# Shaping a minibinder against an Acidaminobacter protein

Let's begin with the surface our binder covers. On this cytidyltransferase-like domain-containing protein from Acidaminobacter, a helix runs through a loop into a strand, offering small side chains, an aspartate and exposed backbone.

Here is the target: MTEVNKNKDKVSEKPCCGLVIGKFMPLHLGHVALIRFALKRCKQLTVAVVSKPSDPISFEVRLGWFEKLFKGAVTVKVVDLKAVHLPVTGGHTPEAEAAWTRYFAEAFPETDILFSSESYGDVLATALGIPHCLYDPNRNGHPVSGAQIRRNPEAYRDYLPEIVYKDLIKVHS

And here is our starting minibinder, 63 residues long: MTPEEVRRIVLENIRIGIRLREFDEIMDELVRKAKESGFTPKELRKLKAMRENARRYLEENAR

Computed backbone of the complex, before any changes:
């Protein structure tokens, strides 16, 4: 049995290339929800993982989480802060914003839309000249920081995929 | 006027928390100047996206 006529009904609704940016230290269920939401709203999704040598969780561990949870549905790219000489993401000076904008424009030139859970995504998307789709999977406004999770993973188990939780418990030992 | 100059102006007004009415006036003028400067259709679409992002940010961060 072959399907007929499936190709014409859905093409006009989706931008081609979406982007999500983050550290994912760790990847938590809020991130998973955002990525699943984005996958429904673009044809291709790139996840840019910001990484530096001093990170307590290596890029390779984080990549493994994406591979297991999304099974190739997203493209994962590293943003290696040492290699590209970018400022730490906690700074919001005009110079830092310009540097990040130039980097993303050059490294992800095909990006049509940014997905994020934070209003600062509007600032970044403005700088890139693309739409920003703001999605907040936590309606009560209680964001969980990666640092809090890393300090006490057991207290935040309900916020984590099981594979992530298990890796975090191993690191403390 | 260049697309980079437009981006700089919009980002600066976001940073100071300009009021929405004043922002809309600035953006109307930027659109006129961009058309006079020969912005391509792609550049004008980016300007429209920029306006939408910035307006939402100002609304969410207004008092």
């Amino acid at each position: 049995m072959t399907e007929v006529n499936k190709n014409k009904d859905k093409v006009s609704e989706k931008p081609c290339c979406g982007l999500v940016i983050g550290k994912f230290m760790p990847l938590h269920l809020g991130h998973v929800a955002l990525i699943r939401f984005a996958l429904k709203r673009c044809k291709q999704l790139t996840v840019a993982v910001v990484s530096k040598p001093s990170d307590p969780i290596s890029f390779e561990v984080r990549l493994g989480w994406f591979e297991k949870l999304f099974k190739g549905a997203v493209t994962v790219k590293v943003v290696d802060l040492k290699a590209v000489h970018l400022p730490v993401t906690g700074g919001h000076t005009p110079e830092a914003e310009a540097a990040w904008t130039r980097y993303f424009a050059e490294a992800f030139p095909e990006t049509d839309i940014l997905f994020s859970s934070e209003s600062y995504g509007d600032v970044l998307a403005t700088a890139l000249g693309i739409p920003h789709c703001l999605y907040d999977p936590n309606r009560n406004g209680h964001p969980v920081s990666g640092a809090q999770i890393r300090r006490n993973p057991e207290a935040y188990r309900d916020y984590l995929p099981e594979i992530v939780y298990k890796d975090l418990i191993k690191v403390h030992s | 006027m260049t697309p980079e100059e437009v981006r700089r102006i919009v980002l600066e007004n976001i940073r100071i928390g300009i009021r929405l009415r004043e922002f809309d006036e600035i953006m109307d003028e930027l659109v006129r100047k961009a058309k006079e400067s020969g912005f391509t259709p792609k550049e004008l679409r980016k300007l429209k996206a920029m306006r939408e992002n910035a307006r939402r940010y100002l609304e969410e961060n207004a008092r």

All the structures are computed, so take every effect on binding as a prediction, not a measurement. Each round makes substitutions in the best design so far, which I call the baseline.

## Round 1: E4D+R7T+K46S

We shorten the binder's E4 and R7 in helix 1 and K46 in helix 3, removing two positive charges. Their contacts are unknown, because the starting design has no reliable placement. With these substitutions, the binder is predicted to bind far more readily, and this becomes the baseline.

T7 rests on target A127, S46 lies against target G129 and hydrogen-bonds to its backbone, and D4 makes no lasting contact. Shorter side chains may allow a closer approach, though we cannot credit any one.

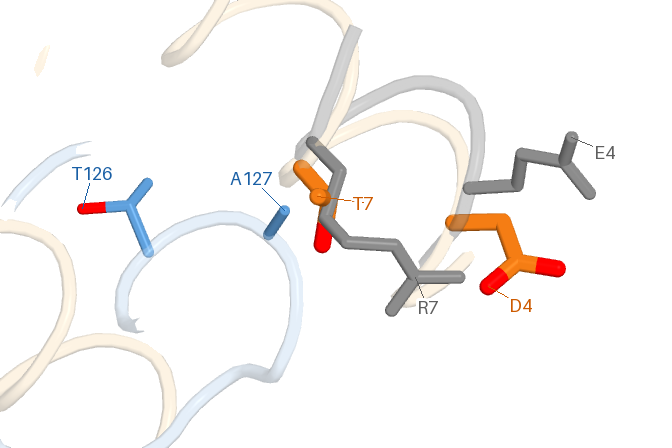
R7T and E4D with target T126 and A127; old side chains are gray, new ones orange and target residues blue. Each close-up shows one of several predicted models, with close polar atoms joined by dashes; the text counts only contacts that most of the models share.

## Round 2: M50Q

In binder helix 3, M50 leans on target T126 and G129. With polar glutamine there, predicted affinity drops sharply, so we keep methionine. The variant has no dependable position on the target, and the old contacts alone don't explain so large a loss.

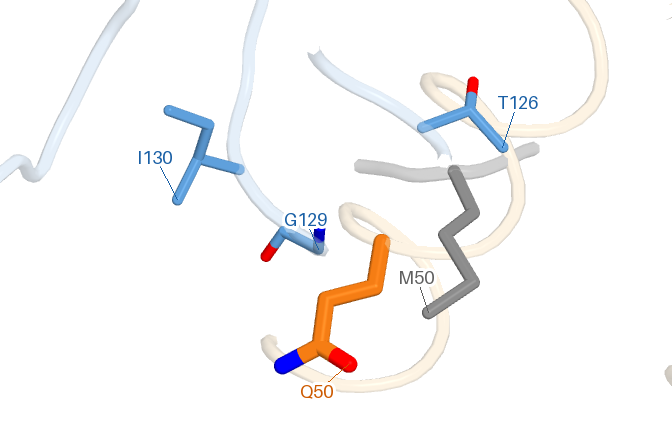
M50Q laid onto the baseline pose, with target T126, G129 and I130.

## Round 3: L11E+S46R+E52A

The binder's L11 covers target T126 and A127, S46 bonds to the target loop, and E52 has no steady partner. Should the binder carry these substitutions, its affinity is expected to fall steeply. We discard them.

No clear docking emerges. Burying glutamate or crowding the loop with arginine could each be responsible.

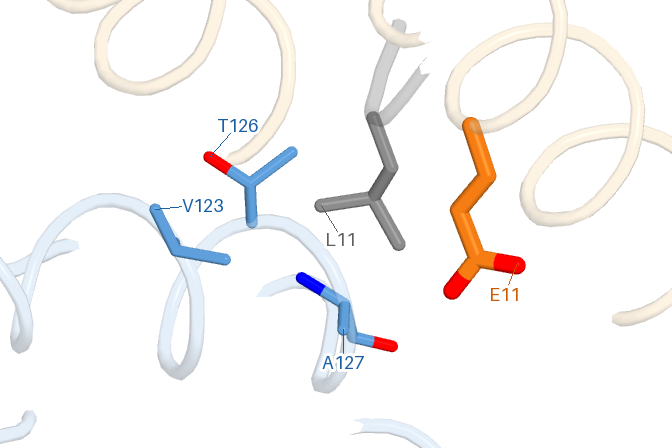
L11E with target V123, T126 and A127.

## Round 4: N53Q

N53, midway along binder helix 3, touches target D122 and P131 and hydrogen-bonds to the backbone of I130 and H132. Given glutamine, one carbon longer, the modelled binder binds far less readily, so asparagine stays.

Its placement becomes uncertain. The amide survives, but probably overshoots its backbone partners.

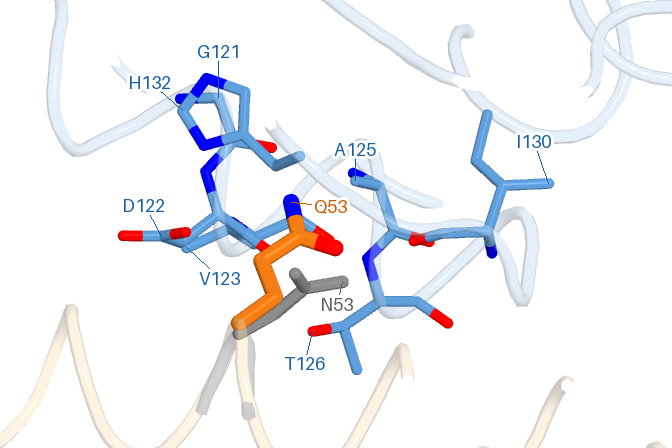
N53Q laid onto the baseline pose, with target D122, I130 and H132.

## Round 5: R56Y

One turn along, binder R56 forms a salt bridge with target D122, lies against L134, and hydrogen-bonds to H132 at both backbone and side chain. With tyrosine instead, affinity is predicted to decrease greatly. We keep arginine.

No convincing complex forms, presumably because a rigid, neutral ring cannot reproduce arginine's charge and flexible reach.

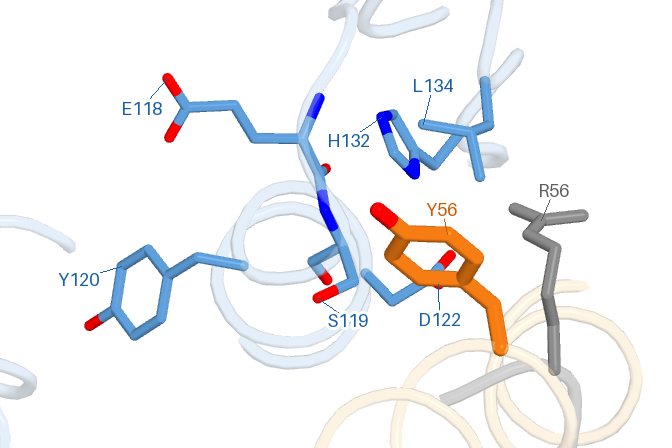
R56Y laid onto the baseline pose, with target D122, H132 and L134.

## Round 6: N53T

We return to binder N53 and its bonds to the backbone of target I130 and H132. Should it become threonine, computed affinity falls a long way, and the baseline stands.

The docking is unresolved. Threonine is polar too, but its hydroxyl probably cannot span both partners.

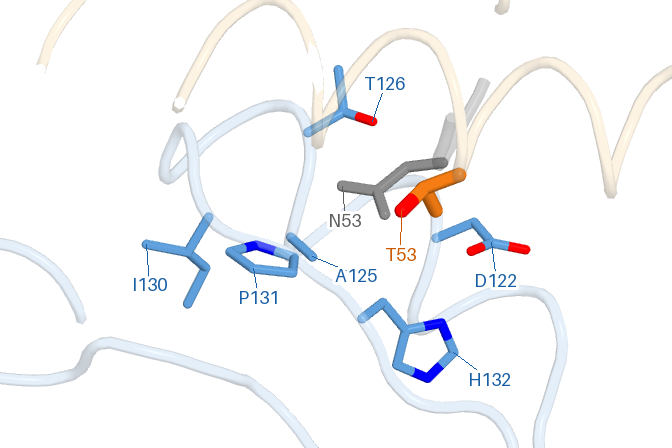
N53T laid onto the baseline pose, with target I130, P131 and H132.

## Round 7: Y57K

Binder Y57 spreads its ring across S119, D122 and V123 on the target helix. Carrying lysine there, the binder is predicted to bind much less readily, so tyrosine remains.

The variant finds no settled position. Lysine could in principle pair with the aspartate, but the broad ring seems to matter more.

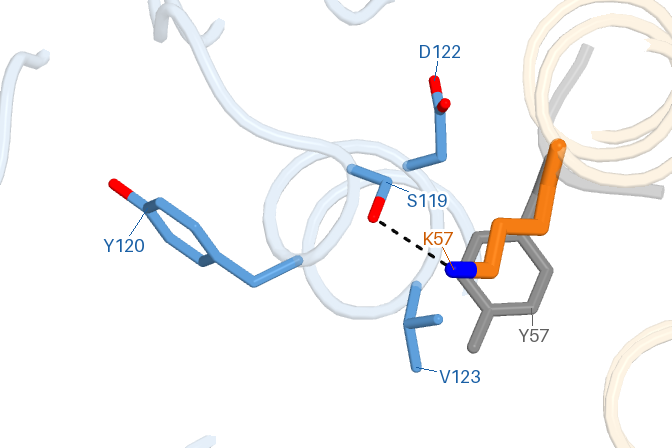
Y57K with target S119, Y120, D122 and V123.

## Round 8: L11I+N53D+E60K

Binder L11 touches target T126 and A127, N53 holds the target backbone, and E60 pairs with target R139 while sitting near the like-charged D122. With all three replaced, expected affinity decreases sharply, and we keep none.

There is no trustworthy pose to inspect. Aspartate lacks asparagine's hydrogen-bond donor, which may hurt, but so might isoleucine's branching or the charge reversal.

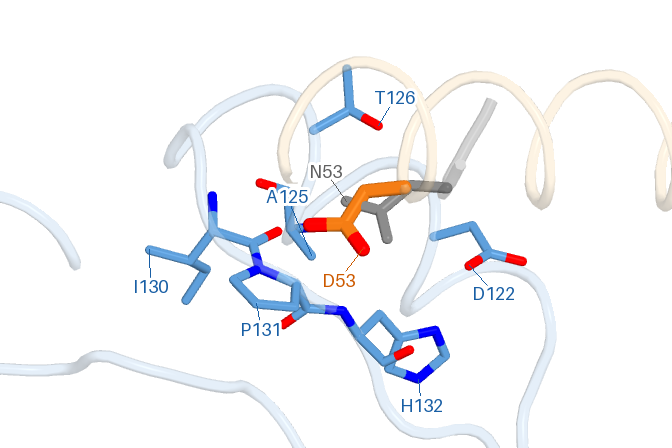
N53D laid onto the baseline pose, with target D122, I130 and H132.

## Round 9: V31A

V31 lies in binder helix 2, with no consistent target contact. Should the binder carry the smaller alanine, its predicted affinity rises, giving us a new baseline.

A31 has no steady partner either, so contacts don't explain the gain. Alanine favors helices more than valine does and may steady the fold.

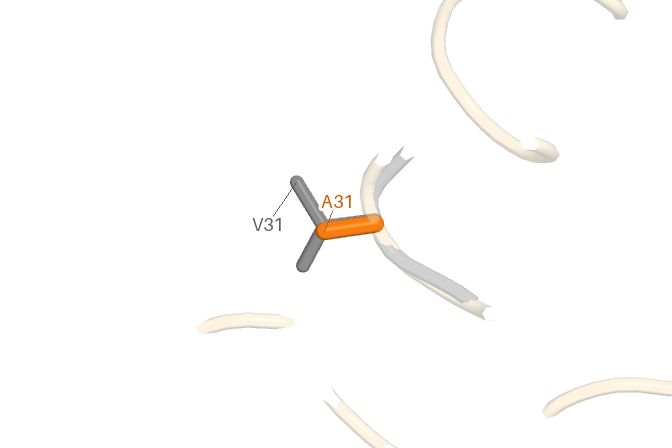
V31A, with no target residue close enough to draw.

## Round 10: R45V

R45, in binder helix 3, also lacks a regular target partner. With valine in its place, the binder is modelled to bind less readily, and we retain arginine.

V45 gains no contact. Elsewhere, binder R15 leaves target P94, and binder E60 no longer sits near target D122. Valine may disturb the helix and shift the interface indirectly.

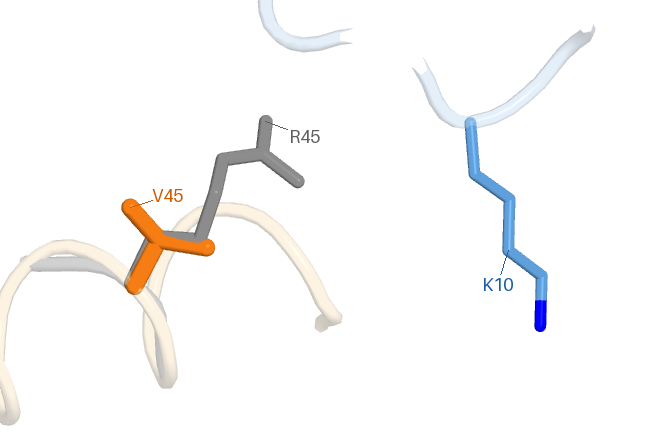
R45V with target K10.

## Round 11: T7V+M50Q+N61Q

Binder T7 meets target A127, M50 meets target T126 and G129, and N61 only grazes target S119. In the event of this triple substitution, predicted affinity plunges. The baseline is unchanged.

The binder cannot be placed reliably. M50Q is a suspect after round 2, but we cannot separate its effect here.

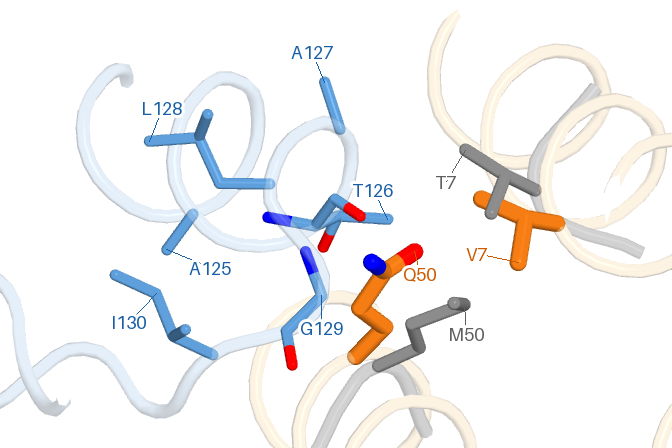
M50Q and T7V laid onto the baseline pose, with target T126, A127 and G129.

## Round 12: R56Y

We repeat R56Y, now alongside V31A. The arginine still engages target D122, L134 and the H132 backbone. Should tyrosine replace it, affinity is expected to fall heavily, so arginine stays.

Again no firm pose emerges, supporting the idea that the salt bridge and backbone bond help anchor the binder.

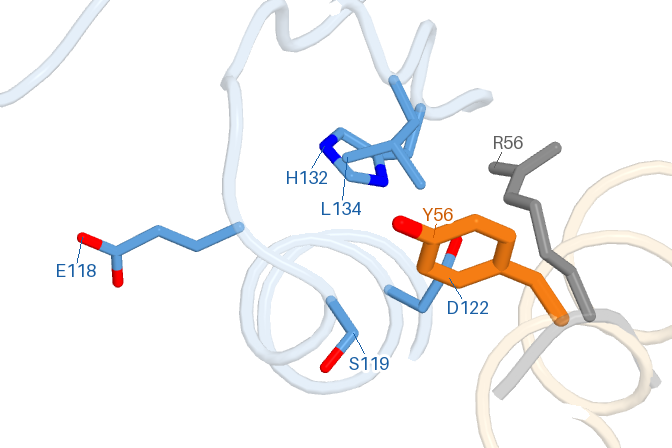
R56Y laid onto the baseline pose, with target D122, H132 and L134.

## Round 13: V10T+A49L+N53A

Binder V10 touches target T126, A49 nestles against target I130 and P131, and N53 bonds to the neighboring backbone. Altered at all three, the binder is predicted to bind far less readily, and we set it aside.

Its position is undefined. Alanine cannot make asparagine's side-chain bonds, while leucine may crowd the loop and threonine may weaken nonpolar packing.

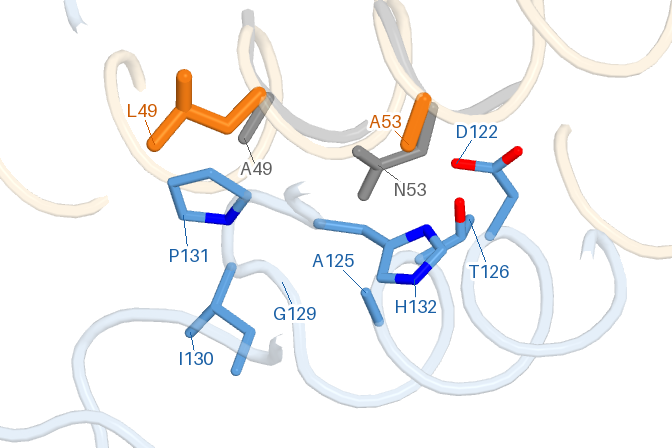
N53A and A49L laid onto the baseline pose, with target I130, P131 and H132.

## Round 14: A49Q+A54Y+Y57V

Along binder helix 3, A49 meets target I130 and P131, A54 brushes target T126, and Y57 covers target S119, D122 and V123. With these substitutions, computed affinity decreases steeply, so none goes forward.

No credible docking remains. Enlarging both alanines while shrinking the tyrosine plausibly spoils the fit of this face.

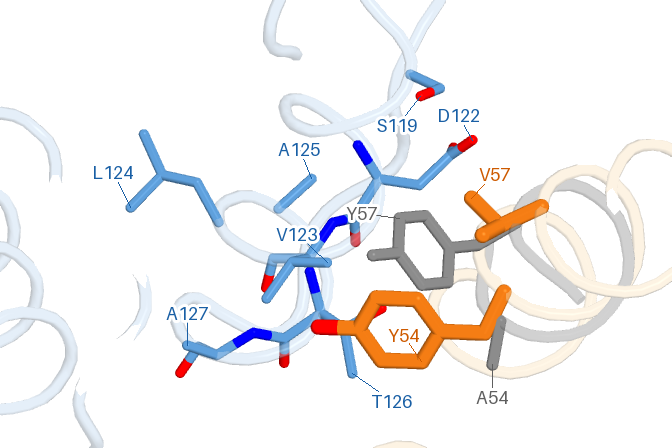
Y57V and A54Y laid onto the baseline pose, with target S119, D122, V123 and T126.

## Round 15: N13M

N13 sits in binder helix 1 without a persistent target contact. Should the binder carry nonpolar methionine, its modelled affinity rises, and we adopt it.

M13 gains no partner itself, but neighboring I14 now rests on target T126, and binder E60 is no longer close to target D122. Methionine suits helices better than asparagine and may help seat this one.

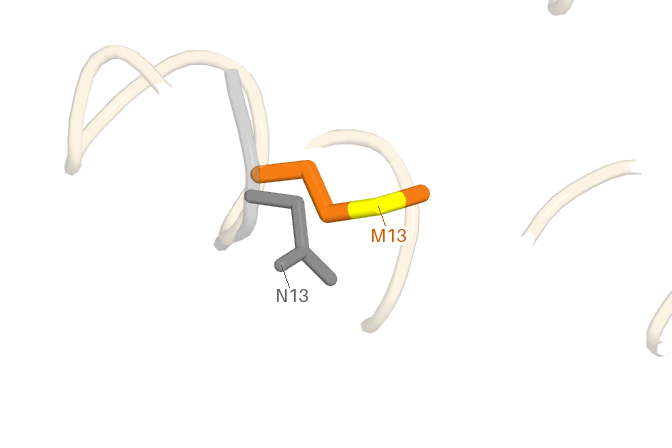
N13M, with no target residue close enough to draw.

## Round 16: N53I

Binder N53 still touches target D122 and bonds to the backbone of I130 and H132. Given isoleucine, the binder is expected to bind much less readily. We keep asparagine.

The pose becomes unreliable. Isoleucine's side chain cannot hydrogen-bond, and since glutamine and threonine also fare badly, this site seems to need both the amide and its exact reach.

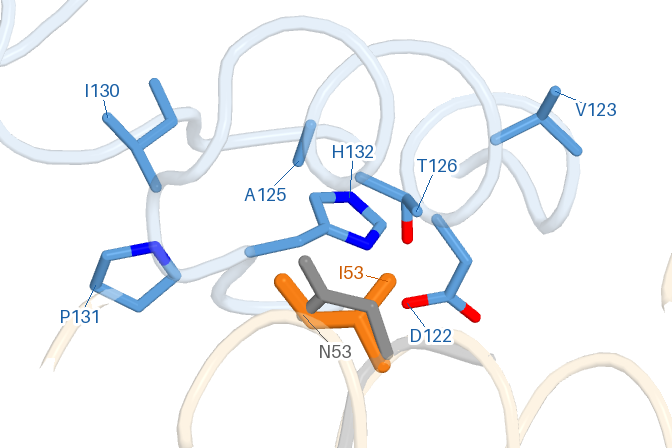
N53I laid onto the baseline pose, with target D122, I130 and H132.

## Round 17: M50Q

We revisit M50Q with V31A and N13M in place, where binder M50 touches only target T126. In the event of glutamine, predicted affinity stays about the same, and the baseline keeps methionine.

Q50 lies against target T126 and G129 and hydrogen-bonds to the T126 backbone, perhaps offsetting the cost of its polarity. The contrast with round 2 suggests that tolerance here depends on the rest of the binder.

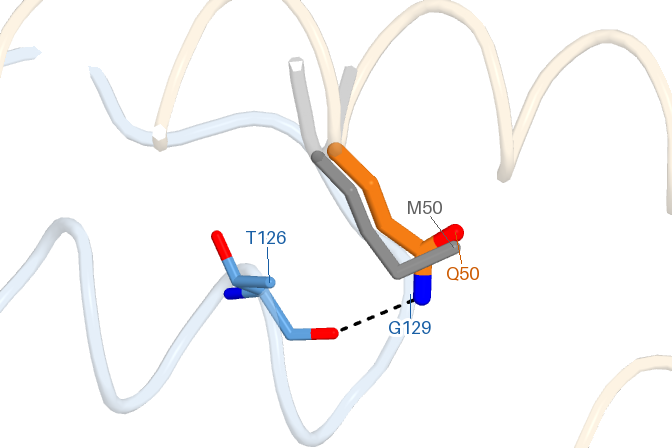
M50Q with target T126 and G129.

## What this target wants

Our best design comes from round 15. It carries E4D+R7T+N13M+V31A+K46S and is predicted to bind far better than the start, with a confidently modelled interface.

Here is its sequence: MTPDEVTRIVLEMIRIGIRLREFDEIMDELARKAKESGFTPKELRSLKAMRENARRYLEENAR

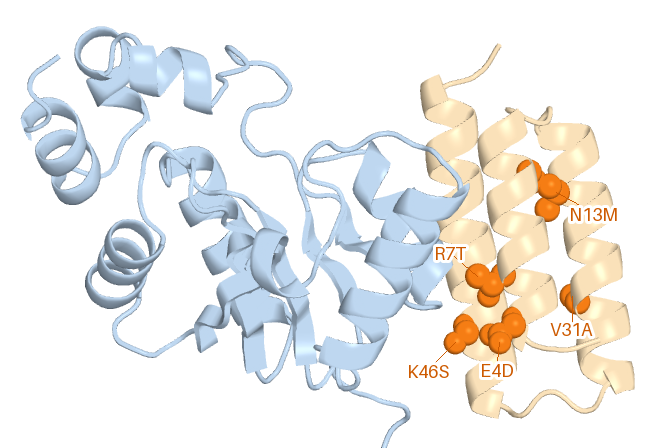
The final complex, with the target pale blue, the binder pale orange and side chains that differ from the start as orange spheres.

The predictions favor a binder that presents two helices. On helix 1, compact T7 and nonpolar V10, L11 and I14 cover target T126 and A127, while R15 reaches target P94. On helix 3, small S46 and A49 fit against the target loop, and M50 rests on target T126, with glutamine tolerated only in the final background.

The clearest preferences are for asparagine at binder position 53 to bond with the target backbone, arginine at 56 to pair with target D122, and tyrosine at 57 to lie across the target helix. Away from the interface, helix-friendly alanine at 31 and methionine at 13 are favored, and valine at 45 is not.

So the predictions counsel against replacing the binder's N53, R56 or Y57. More tentatively, since these substitutions come only in combinations, they discourage charge at 11 and bulk at 46, 49 or 54.